# Notebook: a nanobody against the S-protein homolog of *Lupinus luteus*

## How the starting design sits

The target is an S-protein homolog from yellow lupin, *Lupinus luteus*; the sequence may cover one domain of it. The binder is a nanobody of 121 residues. Structures and binding outcomes here are all computed; none is measured. Both chains are numbered sequentially, so the nanobody numbers follow no antibody scheme.

Target sequence: MIMVGSSIHTLRFFSLSLLVVSLVTLSDGRSVNIKNYLRNDLLSILCRSEDKHLGMKVLNYERELTLPIEAKISKTSTFTCNMEWNGRIHKLDVFNSERDGKVGKDLKWSIQNDRPCLWNYSTNKYDLCKYSYS

Starting binder sequence: QVQLVESGGGLVQAGGSLRLSCAASGYLGGVAFMGWFRQAPGKEREGVAAMDLKDGEELYADSVKGRFTISRDKGKNTVYLQMDSLKPEDTATYYCAAFFALGDDLPSRQWGQGTQVTVSS

The two are predicted to dock like this:
Amino acid sequence: MIMVGSSIHTLRFFSLSLLVVSLVTLSDGRSVNIKNYLRNDLLSILCRSEDKHLGMKVLNYERELTLPIEAKISKTSTFTCNMEWNGRIHKLDVFNSERDGKVGKDLKWSIQNDRPCLWNYSTNKYDLCKYSYS
Amino acid sequence: QVQLVESGGGLVQAGGSLRLSCAASGYLGGVAFMGWFRQAPGKEREGVAAMDLKDGEELYADSVKGRFTISRDKGKNTVYLQMDSLKPEDTATYYCAAFFALGDDLPSRQWGQGTQVTVSS
């Protein structure tokens, strides 16, 4: 069956094409969501990436900020937020392409007084709390 | 820096109203939000309301929604807190706050000296 040979050749061509695309550019359709769970304070937040400086926002309890993510060729993409409450600065890399590159879904953060927690799509809770502010 | 002066506090009966003012002076170009906090004796300071000075977005704590209204007078650089349907639980020192960025990336806030609000039952 010559059609089987054509299918194998097509797979090799598509594999090479995917390899070339992965070396040049990747589109990241994800976003980062940041939710204020500081019950008694207002969260001041200033986020930026390499290309973008977002204006300062103040978030009351349970309000959210959503940041779109764009992939960079051959570089680490990072979105970093400096946050202030209770007179102290708390810093979090809300997206890092090396840390988060294999997560296929949007990143959703809960900002709590002691530590940030990430949304767990398996439990539908903010229970991934292995992170810390810097 | 910004200088903030609160006024309008006082003693009022439950169910009554007060209007707080916060007059801002000095350099205002970097101020992004202004708002109000309160602190009752023995309690932590808590956010009450804030306003985005660029687009007028208003933020309220759940405990005051529907009773308190934040507003501004652009011509006088003054932010107000209208407090209606006051309850004894609203008794606190009320502080004005200005929210700004130091440089490009460090959020900061400046406080006023506070004004006392006492709601009698």

In the starting pose, CDR3 does much of the work. Binder Phe99 packs on target Leu42 and Val58. Binder Asp105 forms a salt bridge with target Arg48, and its backbone hydrogen bonds to Asn82. Leu106 packs on Ile89, and Pro107 covers a patch from Ser44 to Ile89. Arg109 forms salt bridges with target Asp41 and Glu84. From CDR1, Ala32 meets Met56 and Phe33 lies on Lys57 and Val58. From CDR2, Leu59 packs on Val58, while Asp52 and Glu57 pair with Lys57. Framework residues Phe37, Glu46 and Gly47 touch target Leu42 and Asn40.

Each round below is compared with the parent, the best design so far.

## The CDR3 acids, the CDR1 aromatic and the Arg109 anchor

Round 1 joins two neighboring CDR3 substitutions, D104W and D105Q. When you put them into the binder, predicted affinity for the target falls, and by a large margin. In the parent, Asp104 only grazes the target, while Asp105 holds Arg48. Trp104 now packs on Arg48, Thr80 and Asn82, but Gln105 has little contact left. Glutamine is neutral, so losing the charge pair with Arg48 may contribute; the two effects cannot be separated. The parent stays the starting design.

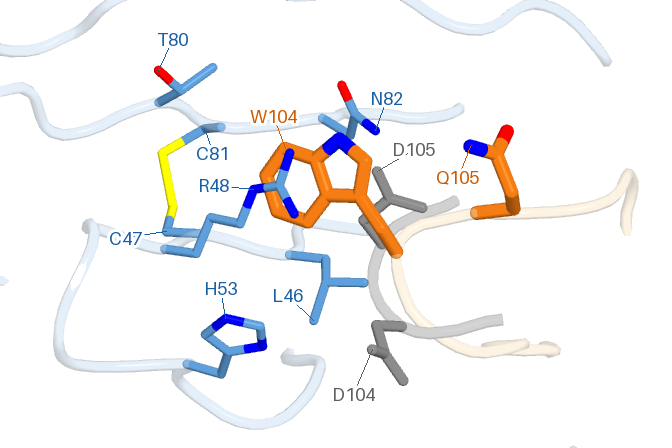
Close-up of D104W and D105Q near target Arg48, Thr80 and Asn82, with old side chains gray, new ones orange and target residues blue. These views use one predicted model apiece and draw its polar contacts as dashes; the text counts only contacts that most of the models share.

Round 2 combines F33Y in CDR1 with A101V in CDR3. The predicted interface for F33Y and A101V against the target is likely better than the parent's. Tyr33 keeps the packing on Lys57 and Val58, adds Met56, and its side chain hydrogen bonds to the backbone of Val58. Val101 packs on Leu46 and Met56, which Ala101 only brushes. A polar group on the ring and a larger aliphatic side chain plausibly both help, though neither is tested alone. Both substitutions are carried forward into the new parent.

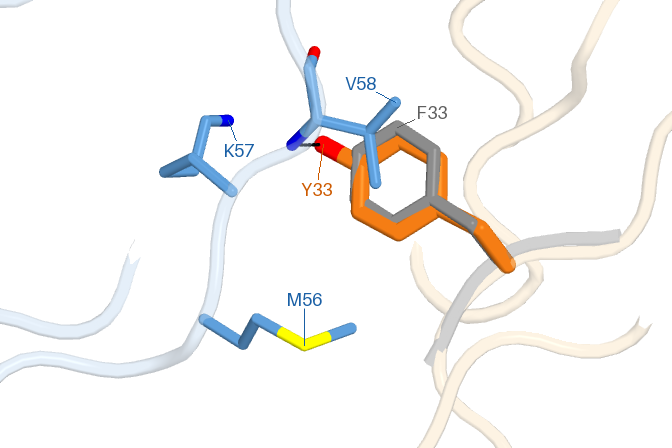
Close-up of F33Y beside target Met56, Lys57 and Val58.

Round 3 brings P107R and R109S together, late in CDR3. Flagging this pair: probably far looser than the parent. In the parent, Pro107 packs on Ser44, Ile45, Leu46 and Asn82, and Arg109 bridges Asp41 and Glu84. The variant's pose is too uncertain for its new contacts to be read. Serine is short and uncharged, so it cannot replace Arg109's salt bridges, a likely part of the loss. The parent is unchanged.

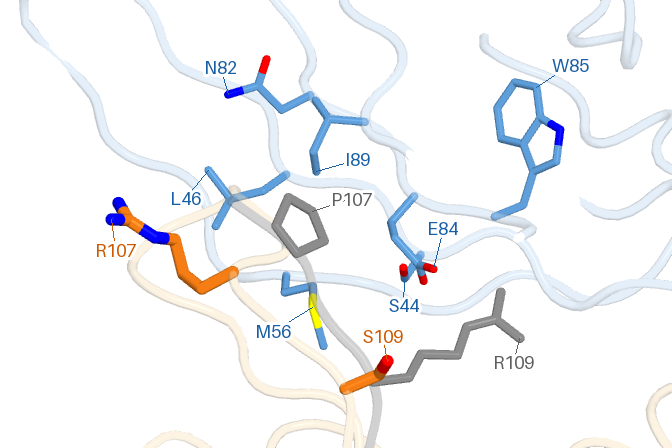
P107R and R109S laid onto the earlier design's pose, near target Leu46, Glu84 and Ile89.

## Phe99 and its neighbors

Round 4 changes adjacent CDR3 aromatics with F99N and F100M. Following these substitutions, predicted binding to the target is reduced. Phe99 in the parent packs on Leu42, Ser44 and Val58; Asn99 packs on Met56 instead. Position 100 only skims Met56 before and after. Asparagine is smaller and polar, a poor match for the greasy contacts Phe99 makes, which may explain the drop. The parent stands.

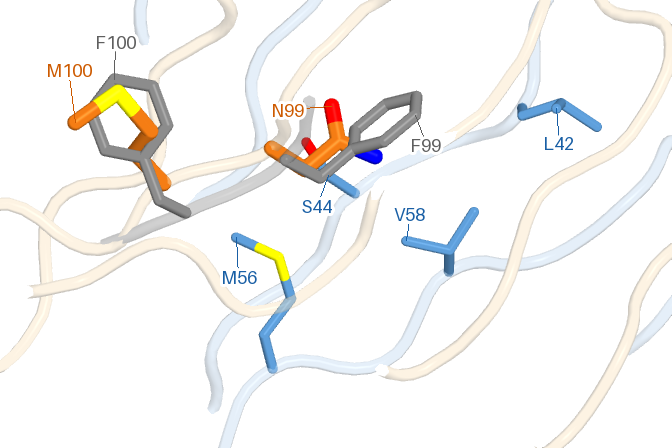
Close-up of F99N and F100M with target Leu42, Ser44, Met56 and Val58.

Round 5 pairs F99S with S108A, also in CDR3. The target is predicted to associate with the F99S and S108A variant much less readily than with the parent. Ser99 retains only glancing contact with Ser44 and Met56, and Leu106 no longer packs on Ile89. Residue 108 has little contact in either form. The likeliest reason is the loss of a large hydrophobic side chain at 99, though the substitutions come together. Neither is kept.

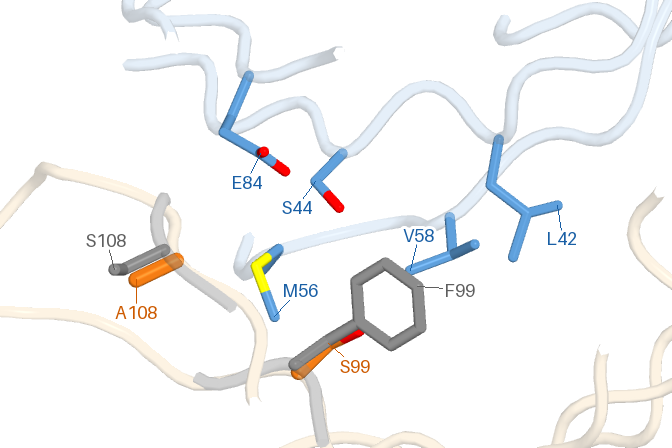
Close-up of F99S and S108A near target Leu42, Val58 and Glu84.

Round 6 joins F99S to D105S. When you put these two into the binder, predicted affinity for the target falls steeply. Ser99 again loses the packing on Leu42 and Val58. Ser105 keeps the backbone hydrogen bond to Asn82 but gives up the salt bridge with Arg48. Serine brings neither bulk to 99 nor charge to 105, so both changes may hurt; their shares are unknown. The parent remains.

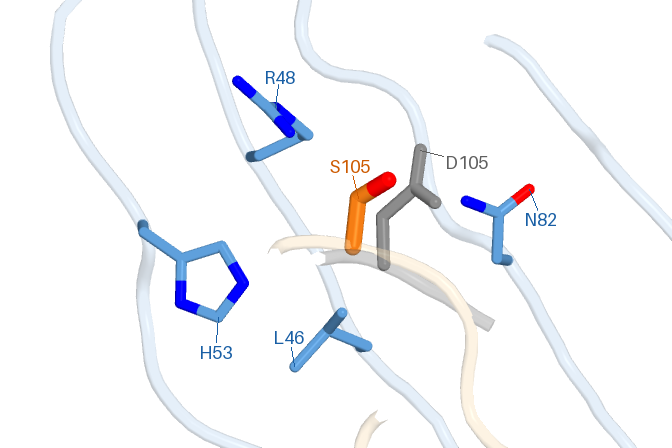
Close-up of D105S with target Arg48 and Asn82.

## The CDR2 edge and the Pro107 patch

Round 7 sets L59K, at the edge of CDR2, beside S108M in CDR3. The predicted interface for L59K and S108M is likely much worse than the parent's. Leu59 packs on target Val58; Lys59 hardly meets it. Nearby, the backbone hydrogen bonds from Gly47 to Asn40 and from Tyr60 to Asn60 disappear. Met108 finds no steady contact. A charged lysine suits a hydrophobic partner such as Val58 poorly, a plausible but unisolated cause. The parent is kept.

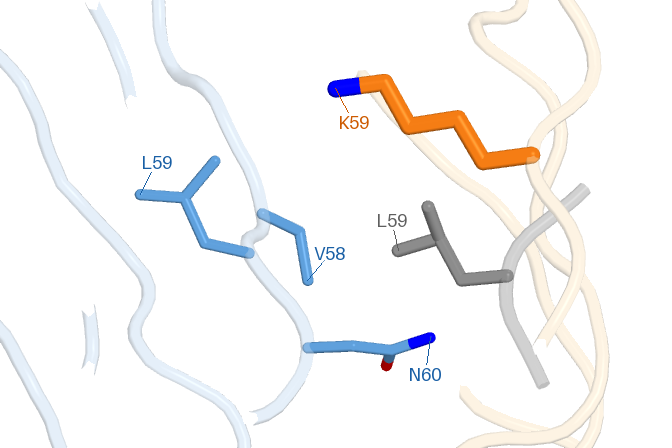
Close-up of L59K near target Val58, Leu59 and Asn60.

Round 8 combines D105Q with P107K. Flagging D105Q with P107K: probably indistinguishable from the parent. This comes despite clear losses: Gln105 drops the salt bridge with Arg48, and Lys107 only skims Glu84 and Ile89 where Pro107 packed broadly. Leu106, however, gains packing on Ser44, Leu46 and Asn82. That new hydrophobic contact may compensate. The result warns against treating either parent side chain as indispensable. With no predicted gain, the parent is retained.

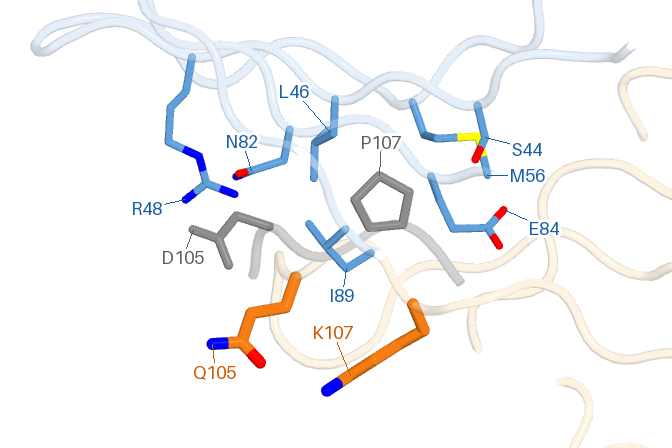
Close-up of P107K and D105Q among target Leu46, Arg48, Glu84 and Ile89.

## Position 33 and its CDR3 partners

Round 9 changes both loops, with Y33S in CDR1 and F99L in CDR3. Following Y33S and F99L, predicted binding to the target is greatly reduced. Ser33 barely reaches Val58, losing the packing on Met56 and Lys57 and the hydrogen bond. Leu99 holds Val58 but not Leu42 or Ser44. Both new side chains are smaller than the aromatics they replace, which probably leaves the surface less well covered. The parent does not move.

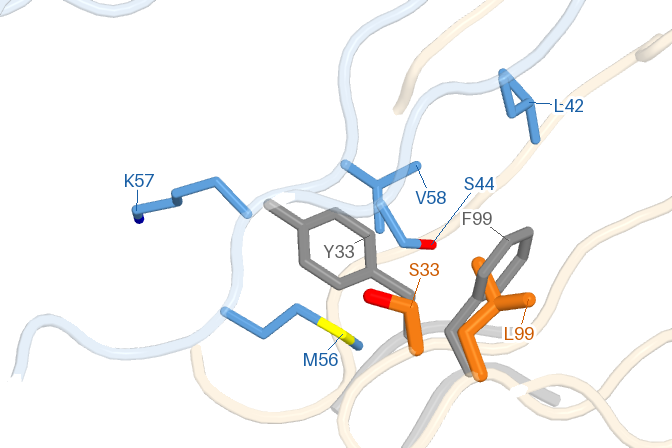
Close-up of F99L and Y33S with target Leu42, Met56, Lys57 and Val58.

Round 10 pairs Y33I with F99Y. The target is predicted to associate with the Y33I and F99Y variant far less readily than with the parent. Ile33 still packs on Met56, Lys57 and Val58, but cannot make tyrosine's side-chain hydrogen bond. Tyr99 keeps Ser44 and Val58 and loses Leu42. The missing polar group at 33 is one likely factor; Pro107 also loses packing on Ser44 and Leu46. The parent is unchanged.

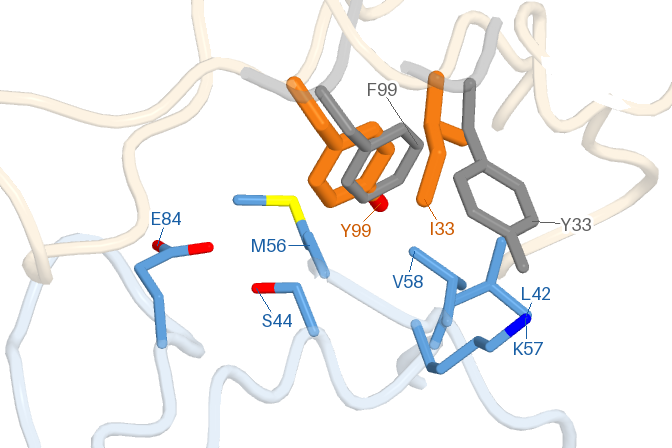
Close-up of F99Y and Y33I near target Leu42, Ser44, Met56 and Val58.

Round 11 joins Y33Q to P107S. When you put Y33Q and P107S into the binder, predicted affinity for the target drops sharply. The parent's Tyr33 packs on three target residues, and Pro107 on four. No trustworthy pose emerges for the variant, so its contacts cannot explain the result. Glutamine does lack an aromatic ring, which may matter at 33. Neither substitution is carried forward.

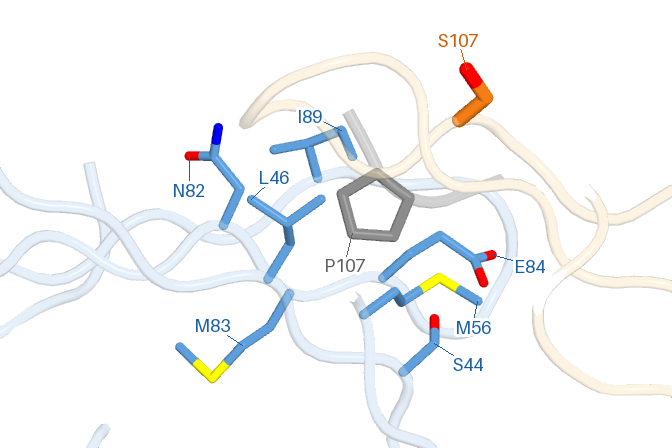
P107S laid onto the earlier design's pose, near target Leu46, Met83 and Ile89.

Round 12 places D104E and R109Y in CDR3. The predicted interface for D104E and R109Y is likely far worse than the parent's. Glu104, like Asp104, merely grazes Leu46. Tyr109 still packs on Glu84 but loses the salt bridges with Asp41 and Glu84 and the hydrogen bonds to the target backbone. Tyrosine is neutral here, so the missing positive charge is the likeliest reason. The parent holds.

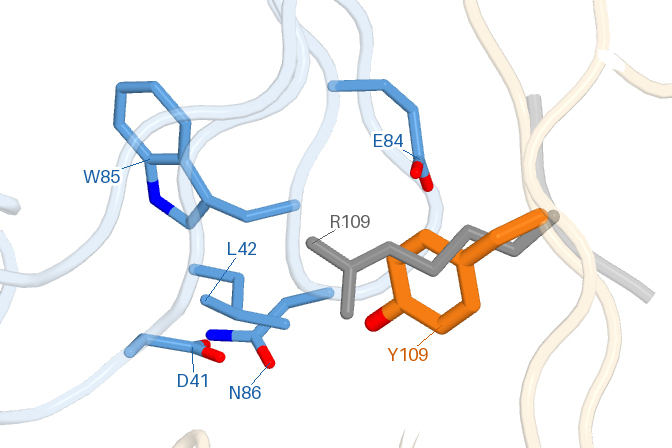
Close-up of R109Y with target Asp41, Leu42 and Glu84.

Round 13 combines Y33M and D105E. Flagging Y33M with D105E: probably much looser than the parent. Met33 keeps only Val58. Glu105 preserves the salt bridge with Arg48 and the backbone hydrogen bond to Asn82, but loses its packing on Arg48 and a further hydrogen bond to Asn82. Since the charge pair survives, the loss of tyrosine's ring and polar group may weigh more. The parent stays.

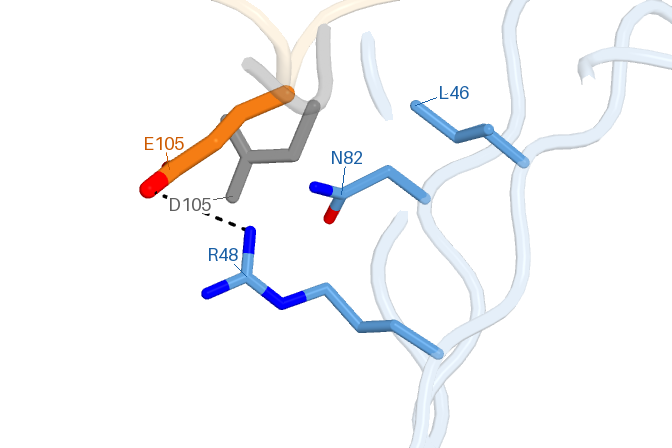
Close-up of D105E with target Leu46, Arg48 and Asn82.

Round 14 introduces two tryptophans, Y33W and R109W. Following Y33W and R109W, predicted binding to the target is strongly reduced. The variant's pose is not reliable enough to show what either tryptophan touches. Tryptophan carries no charge, so it cannot replace Arg109's salt bridges with Asp41 and Glu84; that is a plausible contributor. The parent remains the Tyr33 and Val101 design.

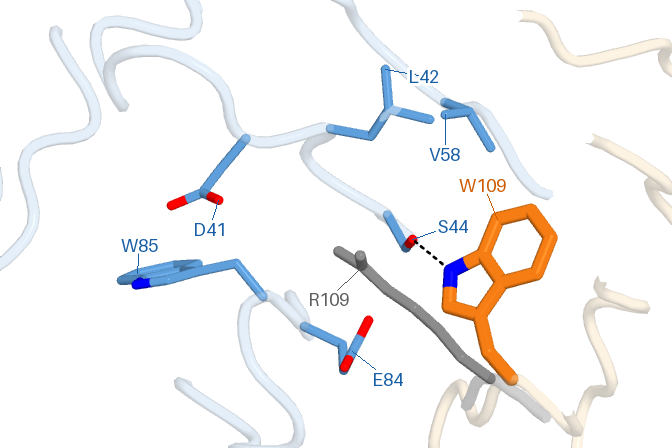
Close-up of R109W near target Asp41, Leu42, Glu84 and Trp85.

## Positions 30 and 100

Round 15 pairs G30N in CDR1 with F100I in CDR3. The target is predicted to associate with the G30N and F100I variant more readily than with the parent. Neither position gives an obvious explanation: residue 30 has no steady target contact before or after, and residue 100 only skims Met56. Nearby, Ala32 and Phe99 gain packing on Met56, while Pro107 loses Ser44. An indirect effect is possible, but the contacts do not settle it. Both substitutions are carried forward.

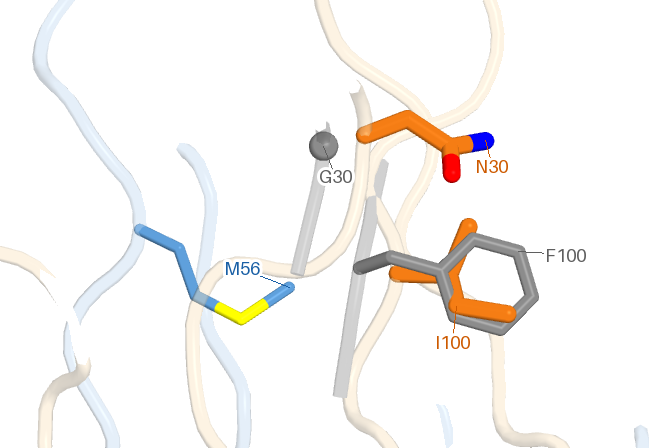
Close-up of F100I and G30N around target Met56.

This last design is the overall best, predicted to be far better than the start. It carries G30N, F33Y, F100I and A101V.

Final binder sequence: QVQLVESGGGLVQAGGSLRLSCAASGYLGNVAYMGWFRQAPGKEREGVAAMDLKDGEELYADSVKGRFTISRDKGKNTVYLQMDSLKPEDTATYYCAAFIVLGDDLPSRQWGQGTQVTVSS

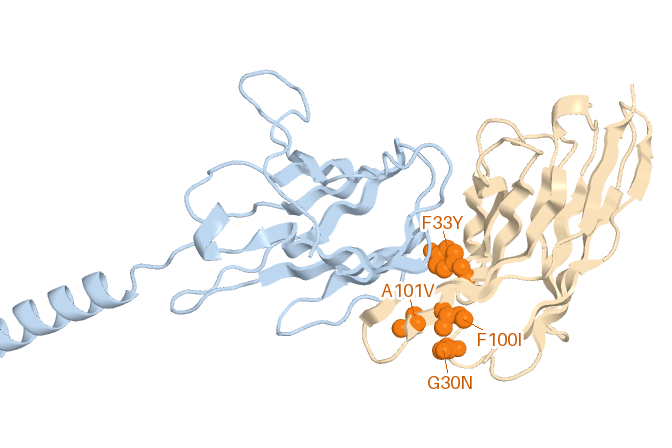
The whole final complex, target pale blue and binder pale orange, with side chains that differ from the start as orange spheres.

## What this target wants from a binder

The predictions favor a greasy center flanked by matched charges. At 99, they favor phenylalanine over asparagine, serine, leucine or tyrosine, facing Leu42, Ser44 and Val58. At 33, tyrosine fits best: it offers a ring and a hydrogen bond to the backbone of Val58, and every later replacement coincides with a large predicted loss. All those replacements came with a partner, so the size of each effect is uncertain.

Arg109 is best left alone: serine, tyrosine and tryptophan all lack the positive charge that answers Asp41 and Glu84. Leucine at 59 suits Val58, and lysine there looks risky. Valine at 101 is a reasonable choice beside Leu46 and Met56.

Positions 105 and 107 call for more caution. Asp105 pairs well with Arg48, and Pro107 packs broadly, yet D105Q with P107K is predicted to cost nothing. Asn30 and Ile100 belong to the best design for reasons the contacts leave open. Above all, the predictions advise against trading the large side chain at 99 for a small one, or the charge at 109 for a neutral group.